# Reshaping a minibinder against a plant epsin domain

The starting design was a 64-residue helical minibinder that laid its first two helices against an epsin domain from Pentapetalae, a group of flowering plants.

Target sequence: MEIHGHQKHVPWESYQRAAFEVDDYWRIVEILHQRLSKFDKKNWRVSYKALLLLEHLLTHGPLRISEEFLTDKHVIKETGNFEYIDERGFNWGLSIRKLSERISKLLENETFLKEERARARQLTSWD

Starting binder: DSSFFKKLLLLLLLFAVDDENSEEIISLMESIIRRAGGDGGDQRELKSFINYYKNNNSRFFEII

Backbone model:
């Protein structure tokens, strides 16, 4: 059985989505707005974690996420200007910029958002 | 599918490394686990994982 299929938990997934949207969704939205409200170079990891969570919600969460975060599009784009390569040679700035650009496209392009959400649902197989 | 909530919980744990909101984030994770209605074994394992995080959070996410 494919791990990405997750069909073994279809009733569980439906329950999770409904229960999630009662209260927990709004708590997450509030936390995300707070963490995206301004970029702080000293705490760039906070912004990166916020972008990772937002991308996951955009592609796998409730559709209305895209409407909730349109007001943050400017700060998301500004976060993409961050430059940082760590002492091991890993380019965190590039990673954040790629994520910021992807999120900006998801927020501003309804067709792209729909395609990416459809792809996320179809990835219930080997890939 | 079920991977959505598992990844959501992992990402919330990454947030909890930032101690300004760690208590709020852990409360949110417990709420998600509770509302999801997993069996008692699953809930016990997830609660144990949260307690491990509370005691060792800097080590677990220090690099990320």

The binder's first helix set Phe4, Phe5, Leu8, Leu11 and Phe15 along a largely hydrophobic surface formed by target Phe20, Ile28, Ile31, Leu53, His56 and Leu57. Its second helix was more polar: Ser27 hydrogen-bonded to target Arg27, while Ser31 and Arg35 engaged target Asp24.

All structures and binding outcomes here were computed, and none was measured experimentally. Each design was made from the best one so far, the incumbent, and compared with it. Residues belong to the binder unless identified as the target's.

## Leu11→Arg, Glu24→Asp and Ala36→Val

Per the run, these mutations appeared neutral for predicted binding. Arg11 kept leucine's contacts with target Leu52 and Leu53, presumably through its aliphatic stem, but lost target His56. Asp24 traded target Ile31 for a salt bridge to target Arg35, and position 36 moved from target Trp12 to Gln16. Gains and losses may have cancelled, and the starting design stayed.

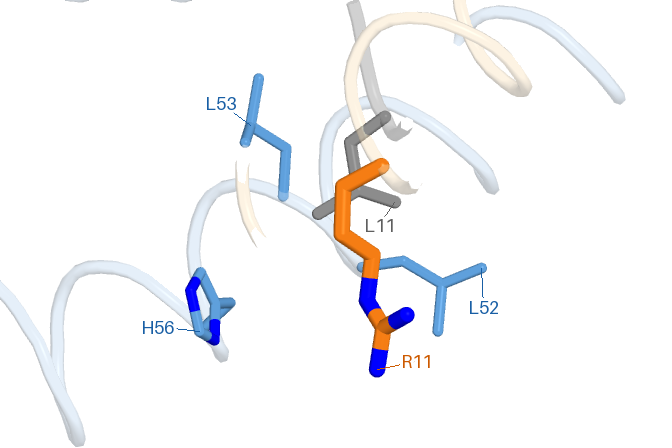
Leu11→Arg beside target Leu52, Leu53 and His56, with the old side chain gray, the new one orange and the target's residues blue. Throughout, dashed lines are the polar contacts of just the one model drawn; the discussion ignores those that don't recur across predictions.

## Lys7→Asn and Asn21→Arg

Think of this pair as a large downgrade to predicted binding, leaving no reliable placement on the target. Lys7 had lain against target His56, which a shorter asparagine might not reach. Loop residue Asn21 had grazed target Gln34 and Arg35, where another arginine could be repelled.

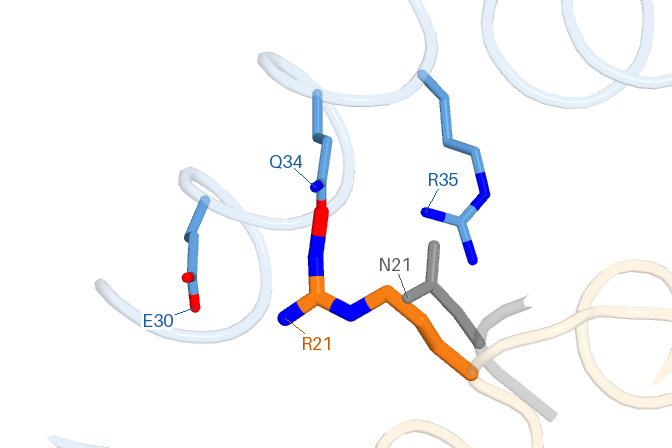
Asn21→Arg near target Glu30, Gln34 and Arg35.

## Phe5→Ala and Asp18→Glu

The model's verdict on these two was severely impaired binding, with the docking uncertain. Phe5 had covered target Gln16 and Phe20, while Asp18 had no consistent partner. Losing the ring is the likelier cause, though it was not tested alone.

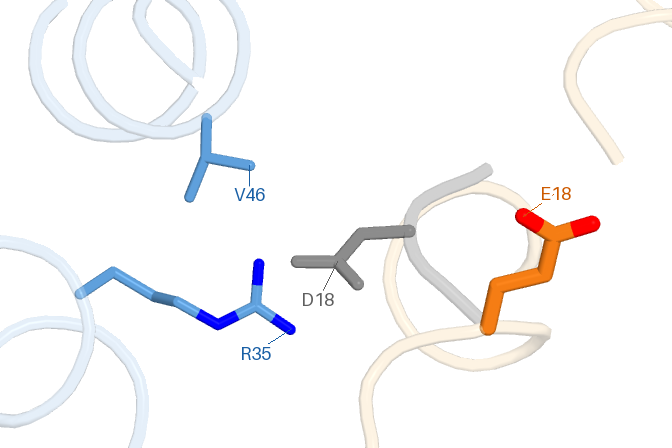
Asp18→Glu with target Arg35 and Val46.

## Asp1→Ser, Glu24→Val and Ser27→Gln

When it came to this trio, predicted binding got much worse, and no dependable complex emerged. Asp1 had made a backbone hydrogen bond to target Glu13, and Glu24 had rested on target Ile31. Ser27 had bonded to target Arg27, a geometry that the longer glutamine may not reproduce.

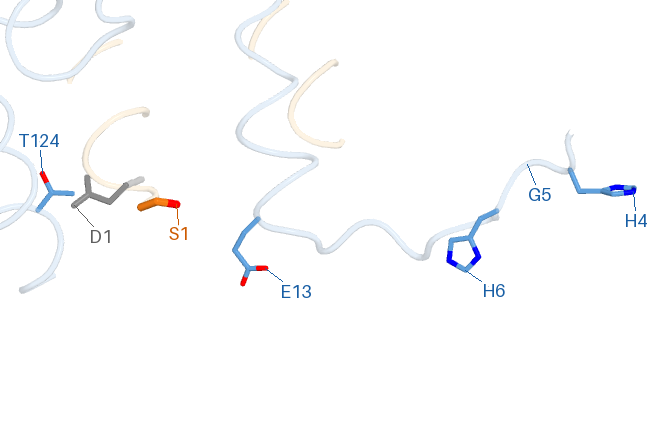
Asp1→Ser near target His6, Glu13 and Thr124.

## Asp1→Glu, Phe5→Trp and Ser31→Thr

These substitutions appeared to compromise predicted binding badly, and the binder found no convincing position. Each kept its chemical class but added bulk. Tryptophan may have crowded the site by target Phe20, or threonine's methyl may have disturbed the hydrogen bond from Ser31 to target Asp24.

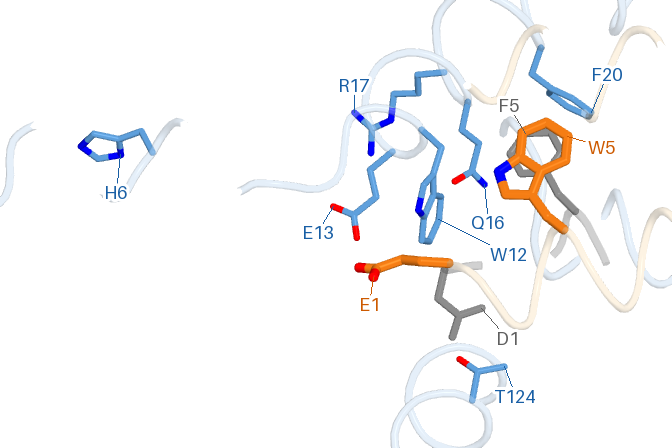
Phe5→Trp and Asp1→Glu among target Trp12, Glu13, Gln16, Arg17 and Phe20.

## Phe5→Tyr and Ala36→Ile

Think of these as neutral mutations for modelled binding. Tyr5 only brushed target Arg17 and Phe20, where phenylalanine had sat firmly on the latter, and Ile36 left target Trp12 to graze Gln16. A ring of similar size seemed tolerable at position 5, but the incumbent stood.

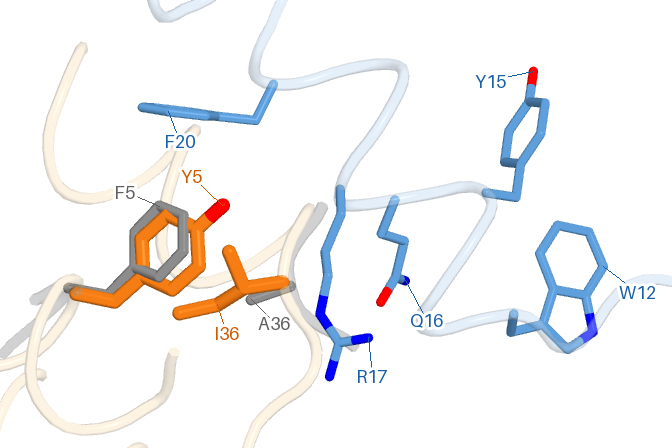
Phe5→Tyr and Ala36→Ile with target Trp12, Gln16, Arg17 and Phe20.

## Leu13→Ala and Gly40→Ser

The model returned improved binding for this pair. Neither position held a steady target contact before or after, and the only addition was Asp1 settling against target Glu13, so the contacts do little to explain the gain. Both mutations were carried forward in the new incumbent.

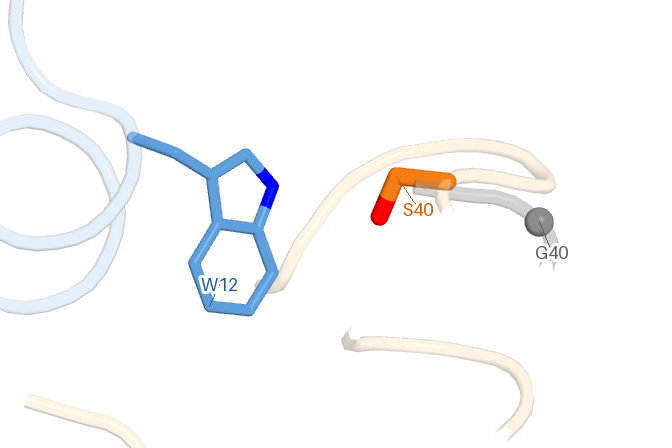
Gly40→Ser with target Trp12.

## Leu12→Glu and Ile64→Glu

With these two glutamates, predicted binding fell sharply and the binding mode became unclear. Leu12 had lightly touched target Leu53, and Ile64 had skimmed target Arg45, Tyr48, Lys49 and Trp92. A charge at position 12, bordering the hydrophobic surface, may have been costly to desolvate.

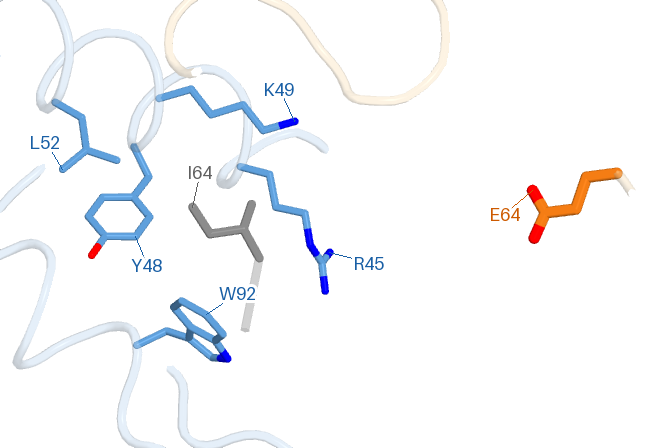
Ile64→Glu near target Arg45, Tyr48, Lys49 and Trp92.

## Asp42→Leu, Glu62→Gly and Ile64→Leu

This set appeared to leave predicted binding about level. Positions 42 and 64 lost their faint contacts, position 62 drifted from target Arg88 toward Arg45, and Asp1 came off target Glu13. These peripheral contacts probably contributed little, and the incumbent was retained.

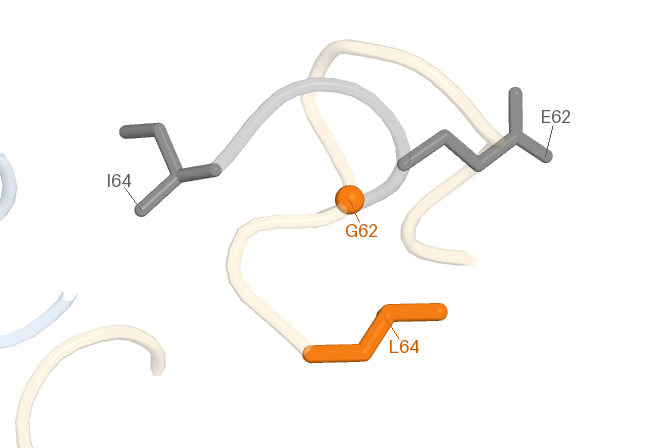
Ile64→Leu and Glu62→Gly, with no target residue close enough to be drawn.

## Leu8→Phe and Leu11→Phe

Think of the two phenylalanines as a steep downgrade in predicted binding, without a trustworthy docked structure. Leu8 had fitted against target Phe20 and Ile28, and Leu11 against target Leu52, Leu53 and His56. Since position 11 had accepted a flexible arginine, rigid bulk at one or both sites is a plausible culprit.

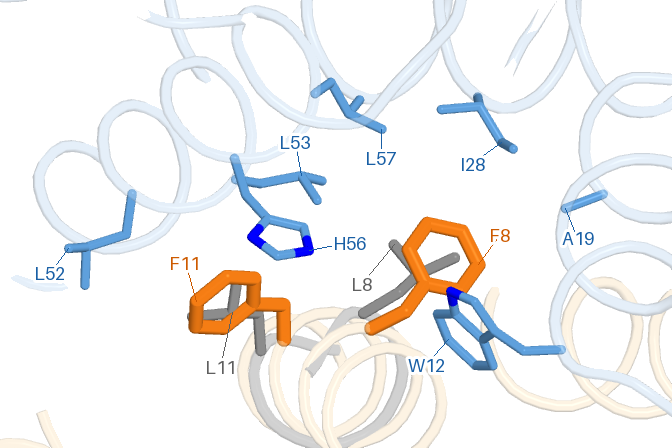
Leu8→Phe and Leu11→Phe against target Ile28, Leu52, Leu53, His56 and Leu57.

## Phe15→Gly and Asp42→Tyr

Here the model gave greatly impaired binding and could not place the binder with confidence. Phe15 had filled a site made by target Ile31, Lys49 and Ala50, whereas Asp42 had merely grazed target Trp12. Glycine would empty that site and could also loosen the helix.

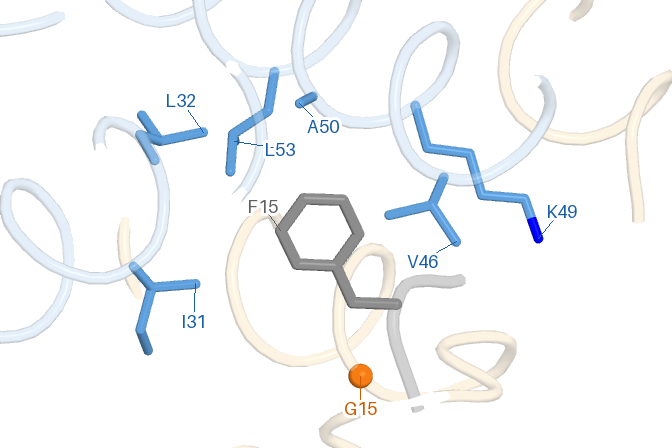
Phe15→Gly beside target Ile31, Val46, Lys49, Ala50 and Leu53.

## Ser2→Lys, Phe15→Tyr and Ser31→Arg

As for these three, predicted binding got far worse, with no settled arrangement. Ser2 had been marginal, near target Glu13. Tyr15 would bring a hydroxyl into a mostly nonpolar site, and Arg31, although complementary in charge to target Asp24, may have been too large to replace serine.

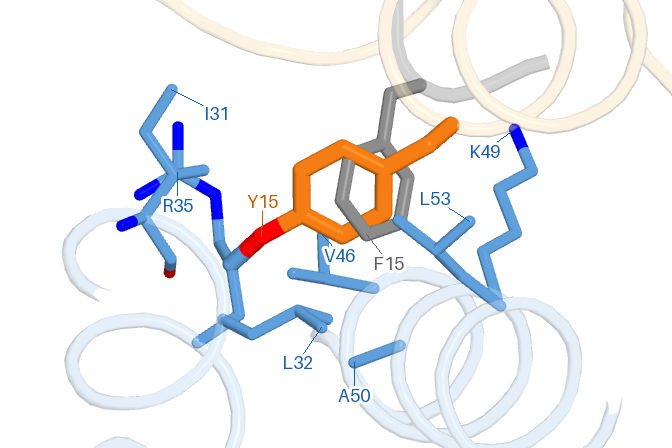
Phe15→Tyr among target Ile31, Arg35, Lys49, Ala50 and Leu53.

## Ser3→Trp, Phe5→Thr and Ser40→Val

Per the run, this combination appeared to weaken predicted binding. Trp3 made new contacts with target His56, His60 and Thr124, but Thr5 lost target Gln16 and Phe20, and position 40 stayed clear. The binder shifted, and Phe15 left target Ile31. The added ring apparently could not make up for those losses.

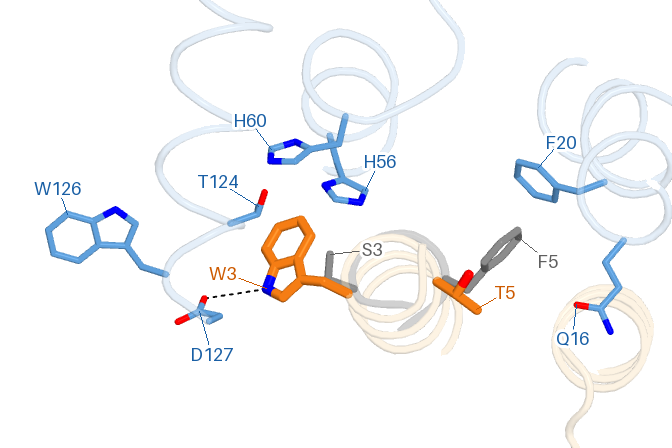
Phe5→Thr and Ser3→Trp with target Gln16, Phe20, His56, His60 and Thr124.

## Phe15→Leu and Leu28→Val

Think of these smaller side chains as an upgrade to predicted binding. Leu15 kept target Lys49 and exchanged target Ile31 and Ala50 for Val46. Val28 held target Arg27 and Ile28 but released Asp24. Meanwhile Leu12 engaged target Ile28 and Leu53, and Asp19 reached target Arg35, suggesting that less bulk let the neighbours seat better. This design became the incumbent.

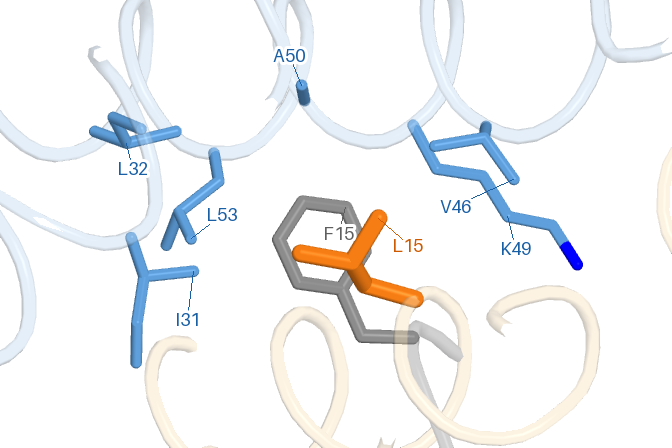
Phe15→Leu beside target Ile31, Val46, Lys49, Ala50 and Leu53.

## Leu12→Asp, Leu14→Tyr and Glu24→Tyr

Modelled binding for this trio was heavily impaired, and the docking was unresolved. Asp12 put a charge where leucine had met target Ile28 and Leu53. Tyr14 added bulk by target Lys49, and Tyr24 removed a salt bridge that Glu24 now made to target Arg27. Any of these could have contributed.

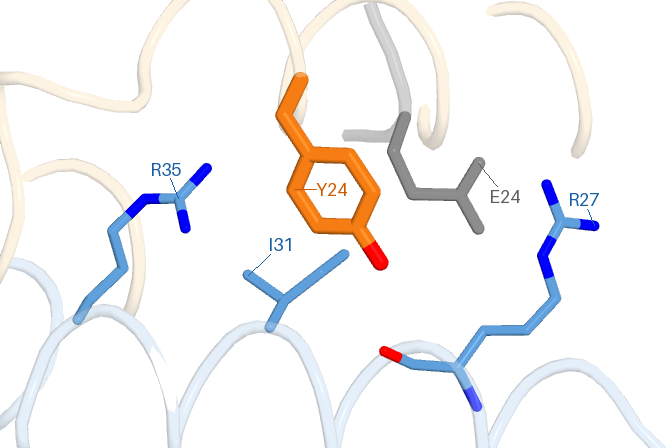
Glu24→Tyr near target Arg27, Ile31 and Arg35.

## Ser2→Asp, Asn21→Phe and Val28→Glu

When it came to these mutations, predicted binding dropped a long way, leaving no credible complex. Ser2 had skimmed target Trp12 and Glu13, and Asn21 had made a backbone hydrogen bond with target Arg35. Val28 had lain on target Arg27 and Ile28, where glutamate would face a hydrophobic side chain and the nearby acidic target Asp24.

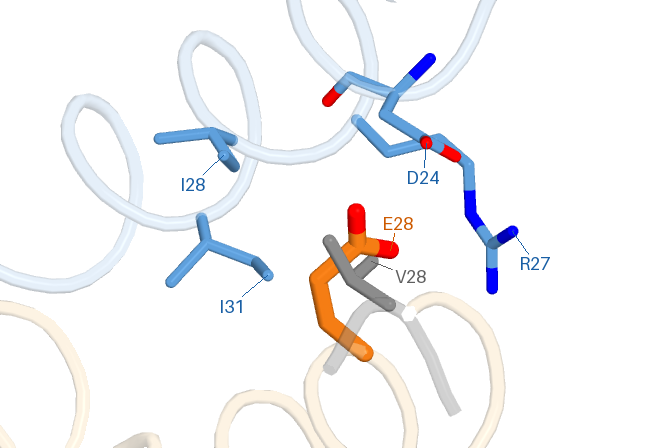
Val28→Glu against target Asp24, Arg27, Ile28 and Ile31.

## Asp1→Tyr, Phe4→Glu and Ala36→Leu

These changes appeared to compromise predicted binding. Tyr1 removed a like-charge pairing with target Glu13, and Leu36 added a backbone hydrogen bond to target Trp12. Glu4 formed a salt bridge with target Arg17 but gave up phenylalanine's hold on target Phe20, His56, Leu57, His60 and Gly61, which probably outweighed the polar gains.

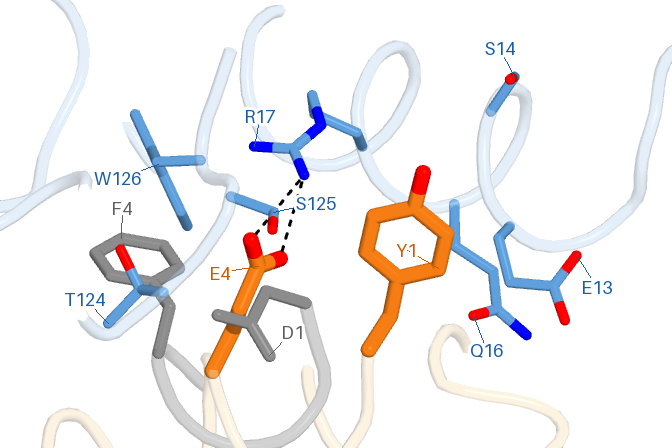
Phe4→Glu and Asp1→Tyr near target Glu13, Gln16, Arg17 and Thr124.

## Leu12→Met, Asn56→Gln and Glu62→Pro

Think of this set as an upgrade to computed binding. Met12 preserved the contacts with target Ile28 and Leu53, position 56 remained unengaged, and Pro62 lay against target Trp92, where glutamate had only grazed target Arg88. The binder shifted, bringing Leu8 onto target His56 and Leu57 and Val28 onto target Asp24. No mutation can be credited alone, and all three entered the incumbent.

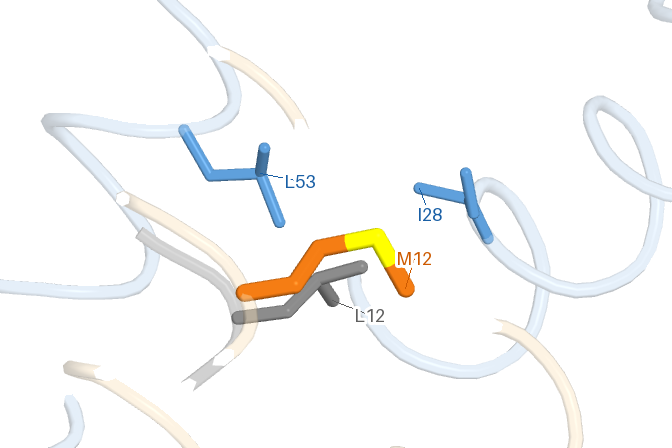
Leu12→Met against target Ile28 and Leu53.

## Phe5→Lys, Leu9→Val and Leu14→Asp

The model reported impaired binding for these three. Lys5 exchanged contacts with target Tyr15, Arg17 and Phe20 for target Ala19, hydrogen-bonding to its backbone, and Val9 lost target Trp12. Asp14 added a salt bridge to target Lys49, but the binder moved and Leu8 came off target Ile28 and His56. Again, polar gains seemed not to repay lost packing, and the incumbent held.

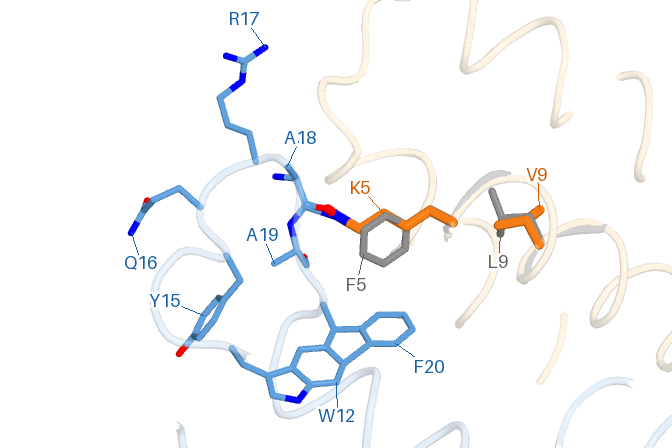
Phe5→Lys and Leu9→Val with target Trp12, Tyr15, Arg17, Ala19 and Phe20.

## The resulting design and the target's preferences

The best design carried Leu12→Met, Leu13→Ala, Phe15→Leu, Leu28→Val, Gly40→Ser, Asn56→Gln and Glu62→Pro. Its predicted binding was far better than that of the start, and its interface was confidently modelled.

Final binder: DSSFFKKLLLLMALLAVDDENSEEIISVMESIIRRAGGDSGDQRELKSFINYYKNQNSRFFPII

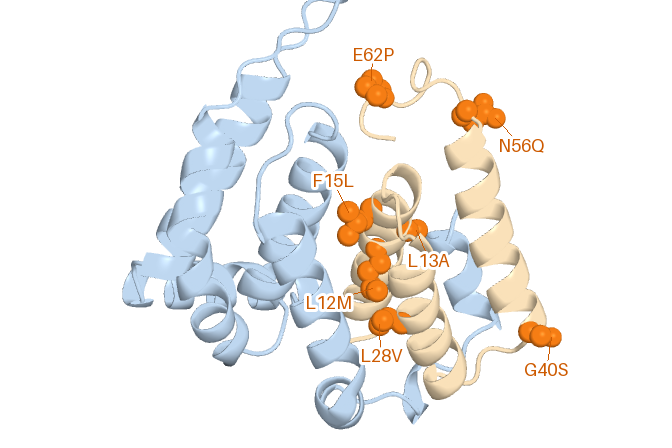
The whole final complex, with the target pale blue, the binder pale orange and the side chains that differ from the start as orange spheres.

The predictions favor a hydrophobic first helix with carefully sized side chains. Phenylalanines suit positions 4 and 5 around target Phe20, with tyrosine tolerated at 5. Flexible aliphatic residues suit positions 8, 11 and 12, across target Ile28, Leu53 and His56. Leucine at 15, by target Val46 and Lys49, was favored together with valine at 28, and proline at 62 offered a further contact with target Trp92.

Around that core, the favored design kept small serines at 27 and 31 for target Arg27 and Asp24, with Arg35 also pairing with that aspartate. Acids at 18, 19 and 24 met target Lys49 and Arg35.

Because mutations came in groups, the warnings are inferences. The predictions argue against acids at 4, 12 or 28, removing the ring at 5, glycine or tyrosine at 15, and extra bulk at 8 or 31. Above all, they disfavor trading hydrophobic packing for a new salt bridge.